# Mutating a nanobody against Arabidopsis LURP-one-related 7

The target is Protein LURP-one-related 7 from Arabidopsis thaliana: MADSETPYHPDPEDLRRIPVDLFASKKLPGLSSGDLGFADSSEHLVFILRKSSSSLKSLLDSSGVPLFSISRLHNGVWELHKGDVEKRKDLVLTVKRTSKRFSKTESEVSFAGESSENLVIKGVPFQKSCTIYSQDSIVAQTSLMYKLRQIYVGRSKFRLTIFPGSIDHSLVVAMVAIFLQG

The starting nanobody, numbered sequentially rather than by an antibody scheme, is: ELQLVESGGGLVQAGGSLTVSCAASGFTFDDYAMGWSRQAPGKERELVAGITSGGSTYYADTVKGRFTISRDNAKNTLYLQMNSLKPEDTAMYYCAADTYFGEYWSDFDYWGQGTQVTVSG

Co-folded model of the target and the binder:
């Protein structure tokens, strides 16, 4: 855990910054049944997605503390609020599908508040494919883990690569979770 | 107890149309990603179409523009409308469901017993 000792002093690689990978899986050490975990390359949990209902989910940190609540409105728009599902606070962003053609879907992320640049998410939700764009730049991208013949349903994973930038990783994970649901 | 029962298969001439259905029971249908796979004799199983709980769809390139997947959550029923059928579409068609954030995963936990579609040239 050497590079983690660091409020504070970026290692030499920070000048060129490299992408961060998170690995999504339904089966990870410390993960409760029914949850989706996002882990680092050592399988240490970083975020947990927990379903409260078909239209309401929580994004939690590795200790199980609620970071955001994710809700789907009747009109199909998704909302992300700070805090617990029971104590929802500020609206952070909304996600709205803007295009659907066969398998391909596009959605727009609108941040609450002023002057925030909207993001675009493109992909194929069913195939766990999505890429988040800020104008011409890629913020994050999913990719499927290579399929080994001994790997079965329910153990399928995908990788989320978050490229260097100003957007908080928990927000990126929340946006991916929303887009892949639908 | 989750159950998936396919119906609507049969013999159809090339260029024709057919709709197959899948009745689902024993679970909250709305929460599941659903899909259709097919397997022709001597070939590997192929995912044909999928639909998330939120309604986003997927189609294999071999059926794009000809097949349409849909779901009726009120009737707990999944559909596959197949148009412009070709002899190559002849296969056993299987309904499938995925339980965990299943709308995110391509591999399915549950399968029906299948319904035969035969397209004669």

All structures and binding effects described here are predicted by computer, not measured in a lab.

## Step 1: D98→W/F101→L/E103→M/D107→Y

The combination D98→W/F101→L/E103→M/D107→Y, all in the binder's CDR3 loop, is predicted to weaken binding. It replaces three acidic side chains with aromatic or hydrophobic ones and trades a phenylalanine ring for leucine. Neither the starting nanobody nor the mutant can be placed reliably on the target, so contacts cannot explain the result. The starting sequence stays.

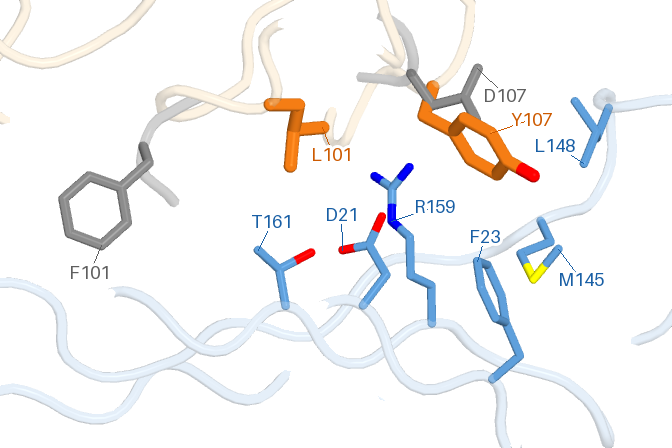
F101→L and D107→Y, with the old binder overlaid on the new pose: old side chains are gray, new ones orange, and target residues, including F23, M145 and R159, blue. Throughout, dashed lines are the polar contacts of just the one model drawn; a bond that most other predictions lack is treated as absent in the text.

## Step 2: D31→Y/T57→I/F101→R

With D31→Y/T57→I/F101→R, one mutation in each CDR, computed binding goes down. CDR1 loses a negative charge, CDR2 loses a hydroxyl, and CDR3 swaps an aromatic ring for a positive charge. The binding geometry is again too uncertain to tell which change matters, and none is kept.

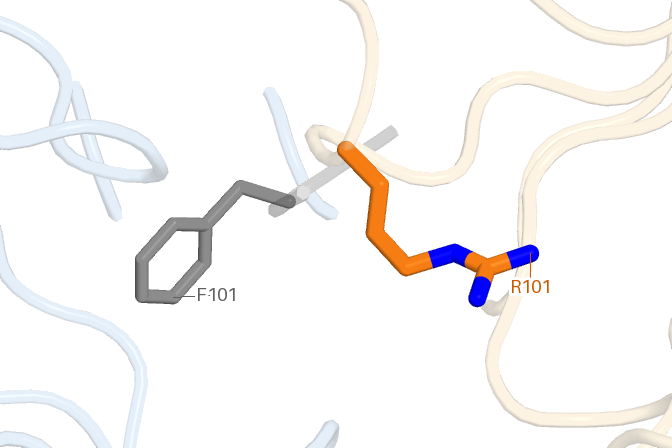
F101→R, with the old binder overlaid on the new pose and no target residue near enough to show.

## Step 3: T99→Q/Y104→W/W105→S/S106→G

Changing CDR3 by T99→Q/Y104→W/W105→S/S106→G makes the modelled interaction much stronger. The nanobody now has a well-defined position on the target. Its Q99 rests against target K51 and hydrogen-bonds through its backbone to target K57, while the indole of W104 finds a hydrophobic partner in target L144. Binder S105 only grazes target G154 and R155, and G106 makes no lasting contact.

Removing bulk at 105 and adding a flexible glycine may let the loop settle, but the four mutations arrive together, so none can claim the credit. This becomes the best design so far.

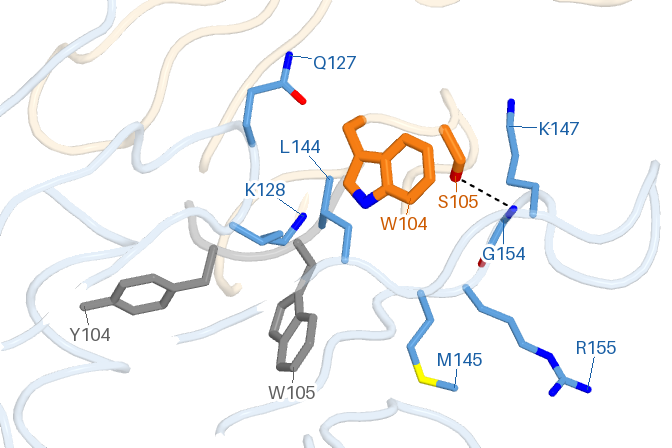
Y104→W and W105→S near target Q127, L144, G154 and R155, with the old binder overlaid on the new pose.

## Step 4: Q99→L

On its own, Q99→L is disfavored by the calculation. Leucine sits against target G34, giving up glutamine's contacts with target K51 and K57. The effects spread: binder D31 takes up those lysines, but hydrogen bonds disappear from binder D30, S56 and Y100 to target R72, T105 and L49, respectively. A polar amide probably suits this lysine-rich patch better than a branched hydrocarbon does. Q99 stays.

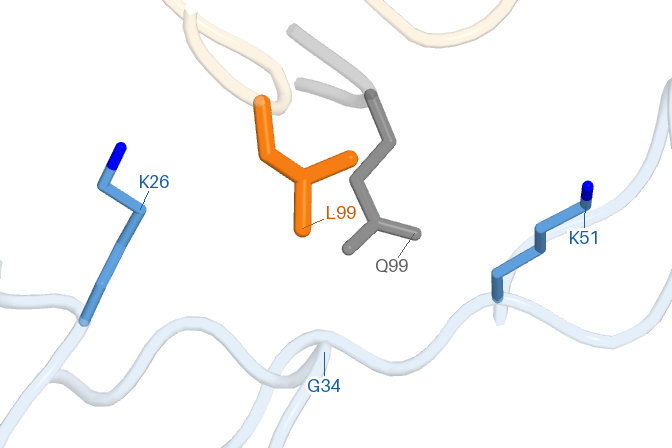
Q99→L beside target K26, G34 and K51.

## Step 5: S53→E/T57→I

The CDR2 pair S53→E/T57→I leaves computed binding about the same. Binder S53 hydrogen-bonds to target R72 and the backbone of Q181. Glutamate keeps a backbone link to Q181, adds salt bridges to target K57 and R72, and lies against target W78.

Meanwhile, binder position 57 loses its backbone hydrogen bond to target S103, with isoleucine only brushing that loop, and binder D30 loses its bond to R72. The gains and losses may cancel. Neither mutation is carried forward.

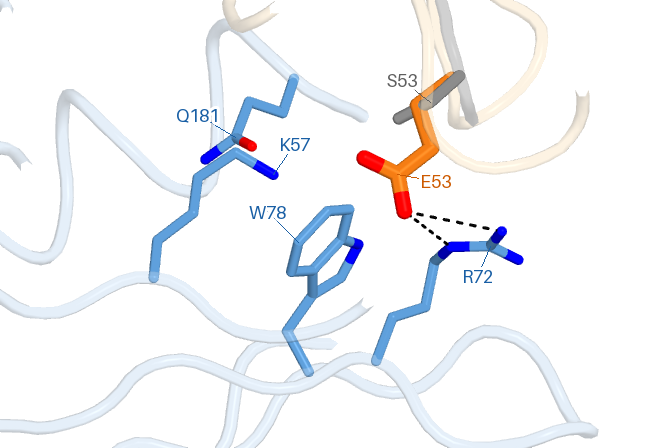
S53→E with target K57, R72, W78 and Q181.

## Step 6: G35→A/E103→Y/G106→S

After G35→A/E103→Y/G106→S, the modelled interaction is essentially unchanged. Binder E103 forms a salt bridge with target K26 and hydrogen-bonds to S156. Tyrosine gives up the charge pair, instead lying along target K128 and the stretch from R155 to F158, where it bonds to the backbone. This looks like an even trade. Binder A35 just reaches target F126, and S106, like the glycine it replaces, has no stable partner. The step 3 design remains in place.

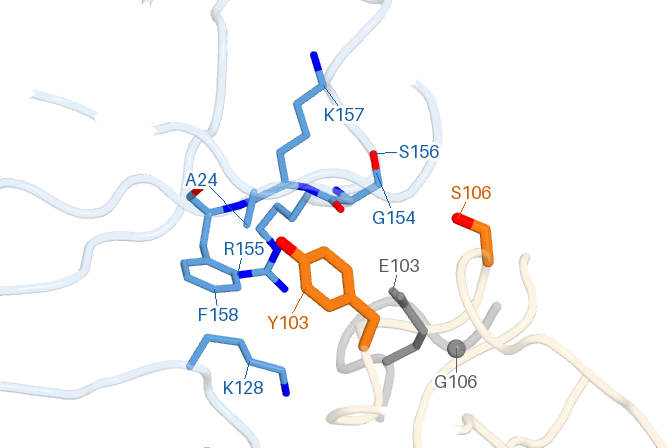
E103→Y and G106→S near target K128 and residues G154 to F158.

## Step 7: Y100→W

The single mutation Y100→W is predicted to strengthen binding slightly. In CDR3, tyrosine sits among target G34, D35, L36, L49 and K57, hydrogen-bonding to the backbones of G34, L49 and K51. Tryptophan keeps only the G34 bond but spreads across target K26, L36, L49, R50, K51, K57 and Q181. Binder D31 and Q99 also gain backbone hydrogen bonds to target K51, and D31 pairs with target K57.

The larger ring plausibly fits a surface built from leucines and the long carbon stems of lysine and arginine. W100 joins the best design so far.

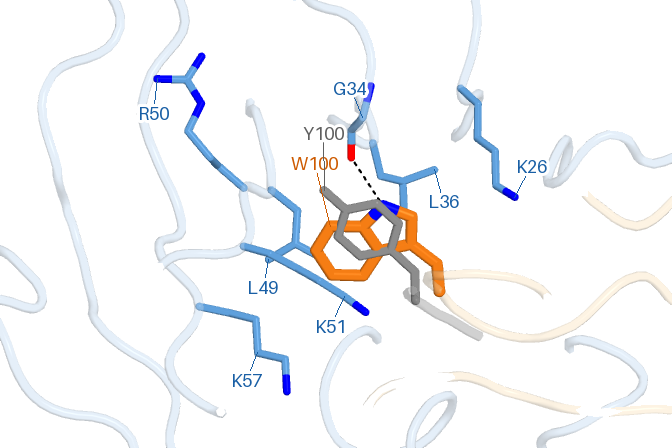
Y100→W among target K26, G34, L36, L49, R50, K51 and K57.

## Step 8: S53→E/W100→Y/W104→Y

Computed binding holds roughly level under S53→E/W100→Y/W104→Y. Binder E53 again forms salt bridges with target K57 and R72, while D31 loses its own to K57. Y100 recovers a hydrogen bond to the backbone of target K51 but lacks tryptophan's reach to K26, R50 and Q181. At binder position 104, the smaller ring keeps target Q127 and loses L144. The new charge pairs might offset the reduced aromatic surface, though this combination cannot separate the effects. The mutations are dropped.

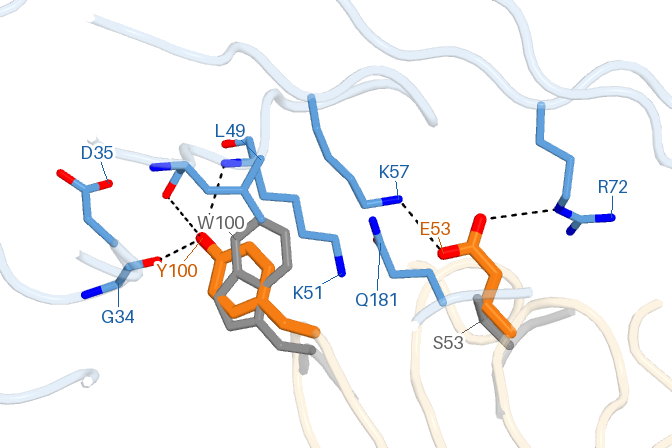
W100→Y and S53→E with target G34, L49, K51, K57, R72 and Q181.

## Step 9: S53→E/E103→Y/W104→Y

The modelled interaction gets weaker with S53→E/E103→Y/W104→Y. Binder E53 pairs with target K57 and R72, but this time has no hydrogen bond to Q181. Y103 still bonds to target S156, yet cannot replace glutamate's salt bridge to K26. Y104 loses touch with target L144, and elsewhere binder S56 and F101 lose contacts with target T105 and K128, respectively.

Each of these substitutions has appeared in a neutral combination, so the setback may reflect accumulated small losses. The step 7 design stands.

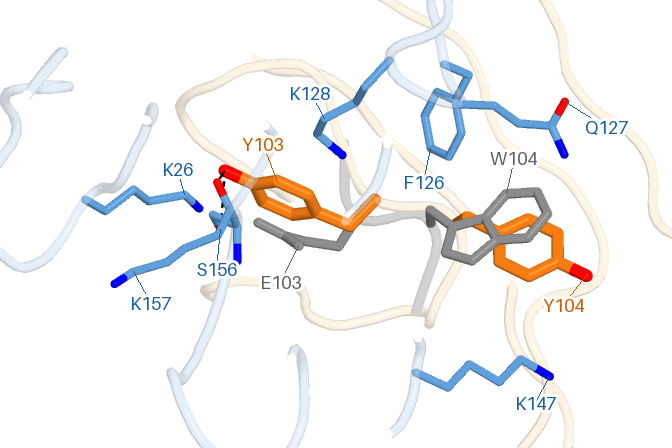
E103→Y and W104→Y near target K26, Q127, K128 and S156.

## Step 10: S53→E/S56→N/W104→Y

The calculation neither favors nor disfavors S53→E/S56→N/W104→Y. In CDR2, asparagine preserves serine's contacts with target T105, P125 and G182, and its longer amide also hydrogen-bonds to target R97 and K100. However, the neighboring binder residues G54, G55 and T57 lose backbone bonds to target R97, K100 and S103, so the loop seems mostly to exchange one set of bonds for another. Binder E53 forms a salt bridge with target K57, and Y104 here retains both Q127 and L144. Nothing is carried forward.

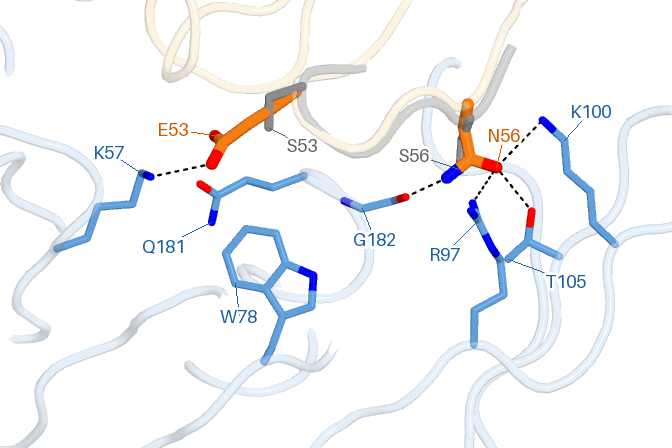
S56→N and S53→E with target K57, R97, K100, T105, Q181 and G182.

## Step 11: F27→R/G35→A/S53→E

With F27→R/G35→A/S53→E, computed binding goes up slightly. Binder position 27 has no persistent target contact before or after, and A35 adds only a light touch on target F126. E53 adds salt bridges to target K57 and R72, which serine cannot make, and holds Q181 backbone to backbone. Binder D31 shifts its salt bridge from target K57 to K51, and S56 gains a hydrogen bond to target R97.

Giving D31 and E53 separate basic partners may help. Still, earlier combinations containing E53 bring no gain, so it cannot be credited alone. All three mutations enter the best design so far.

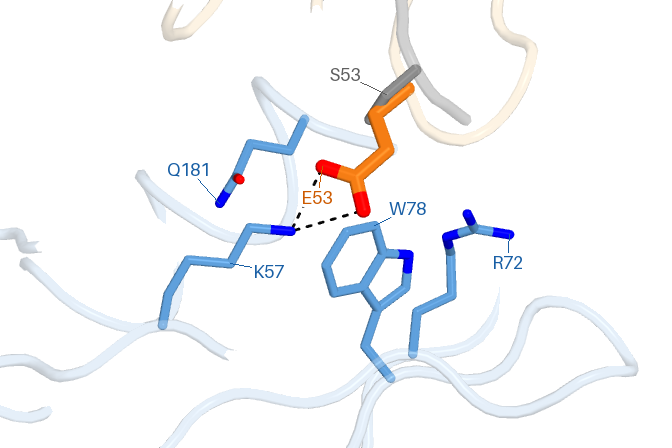
S53→E beside target K57, R72, W78 and Q181.

## Step 12: E103→Y/S105→D/G106→S

Introducing E103→Y/S105→D/G106→S makes little difference to predicted binding. In the best design so far, binder E103 now pairs with target K128. Tyrosine trades that salt bridge for contact with target F126, Q127 and L144, including a hydrogen bond to Q127, while neighboring G102 loses its backbone bond to K128. Added surface again seems to balance lost polar contacts. Binder D105 finds no steady partner, and S106 merely skims target G154. The set is not kept.

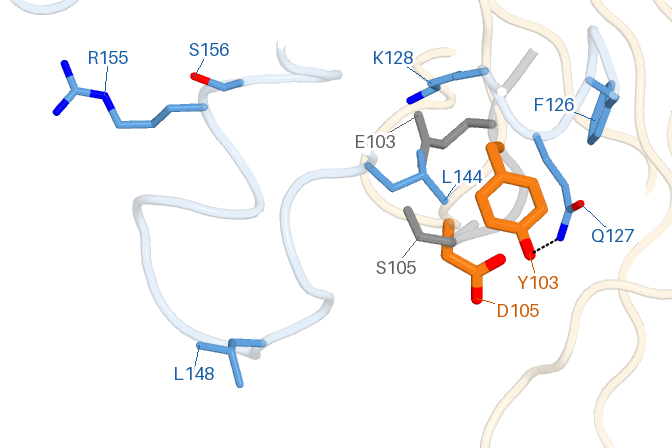
E103→Y and S105→D near target F126, Q127, K128, L144 and R155.

## Step 13: E103→V

E103→V alone leaves the modelled interaction about as strong as before. The short, nonpolar valine loses the salt bridge to target K128 and makes only glancing contact with K26, F126 and K128. That bridge therefore appears dispensable, perhaps because water competes for it, or because new contacts from binder D31, E44 and T52 compensate. E103 stays.

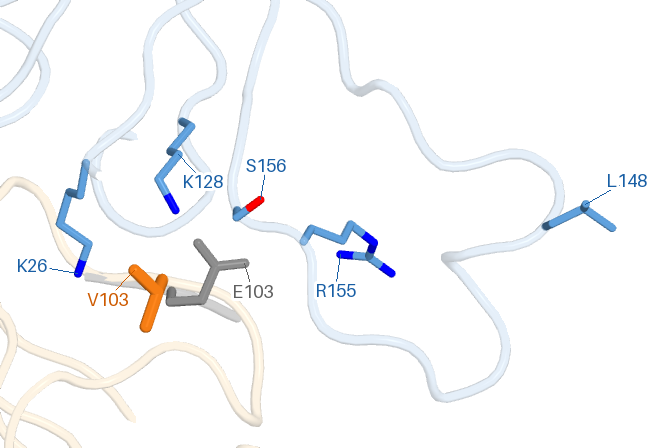
E103→V with target K26, K128, L148, R155 and S156.

## Step 14: A96→V

At the base of CDR3, A96→V produces no clear change in computed binding. Neither side chain has a stable contact with the target, so any influence is probably indirect. Binder F101 and W104 gain contacts with target L49 and Y146, respectively, while D31 loses its hold on target K51. Alanine is retained.

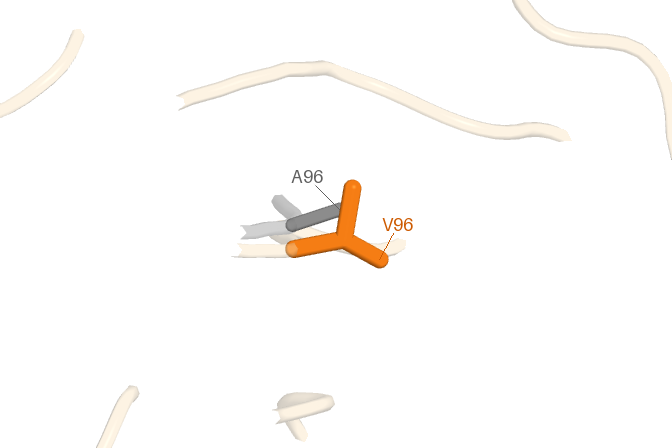
A96→V, with no target residue close enough to show.

## The final design

The best design overall comes from step 11 and carries F27→R/G35→A/S53→E/T99→Q/Y100→W/Y104→W/W105→S/S106→G. It is predicted to bind far more strongly than the starting nanobody, with a confidently modelled interface.

Its sequence is: ELQLVESGGGLVQAGGSLTVSCAASGRTFDDYAMAWSRQAPGKERELVAGITEGGSTYYADTVKGRFTISRDNAKNTLYLQMNSLKPEDTAMYYCAADQWFGEWSGDFDYWGQGTQVTVSG

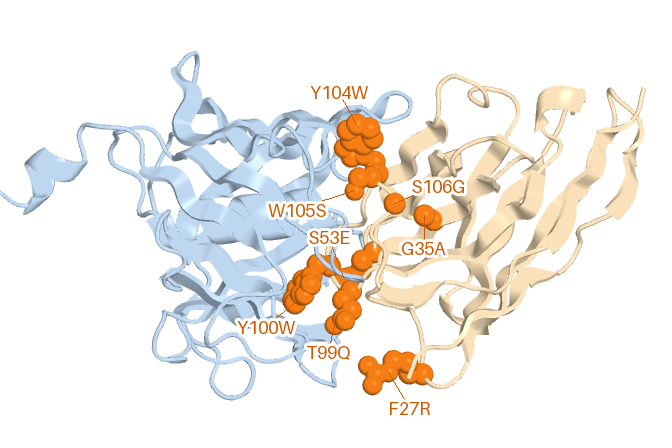
The final complex, with the target pale blue, the binder pale orange, and side chains that differ from the start as orange spheres.

## What this target wants from a binder

The predictions favor a CDR3 that presents aromatic rings to the target's hydrophobic patches. Binder W100 covers target L36, L49 and nearby basic side chains, with a slight edge over tyrosine. F101 nestles against target L36, F158, A177 and L180, and W104 meets L144. The largest predicted gain comes when Q99, W104 and the small residues S105 and G106 arrive together. Binder L47, T52, Y58 and F108 also surround target F126, though no step tests them.

Around these rings, the models favor acidic and polar groups facing a basic surface. Binder D31 pairs with target K51, E53 with K57 and R72, and D98 and D109 with K26, while CDR2 hydrogen-bonds to the backbone of the target's terminal Q181 and G182. Binder position 103 is more forgiving, accepting valine and, in some combinations, tyrosine.

The calculations argue against leucine in place of Q99. They also disfavor both combinations that replace F101 while removing acidic residues, and the one that puts tyrosine at both 103 and 104 alongside E53. Finally, avoid judging a side chain only by its own new contacts: on this target, they often come with losses nearby and leave predicted binding unchanged.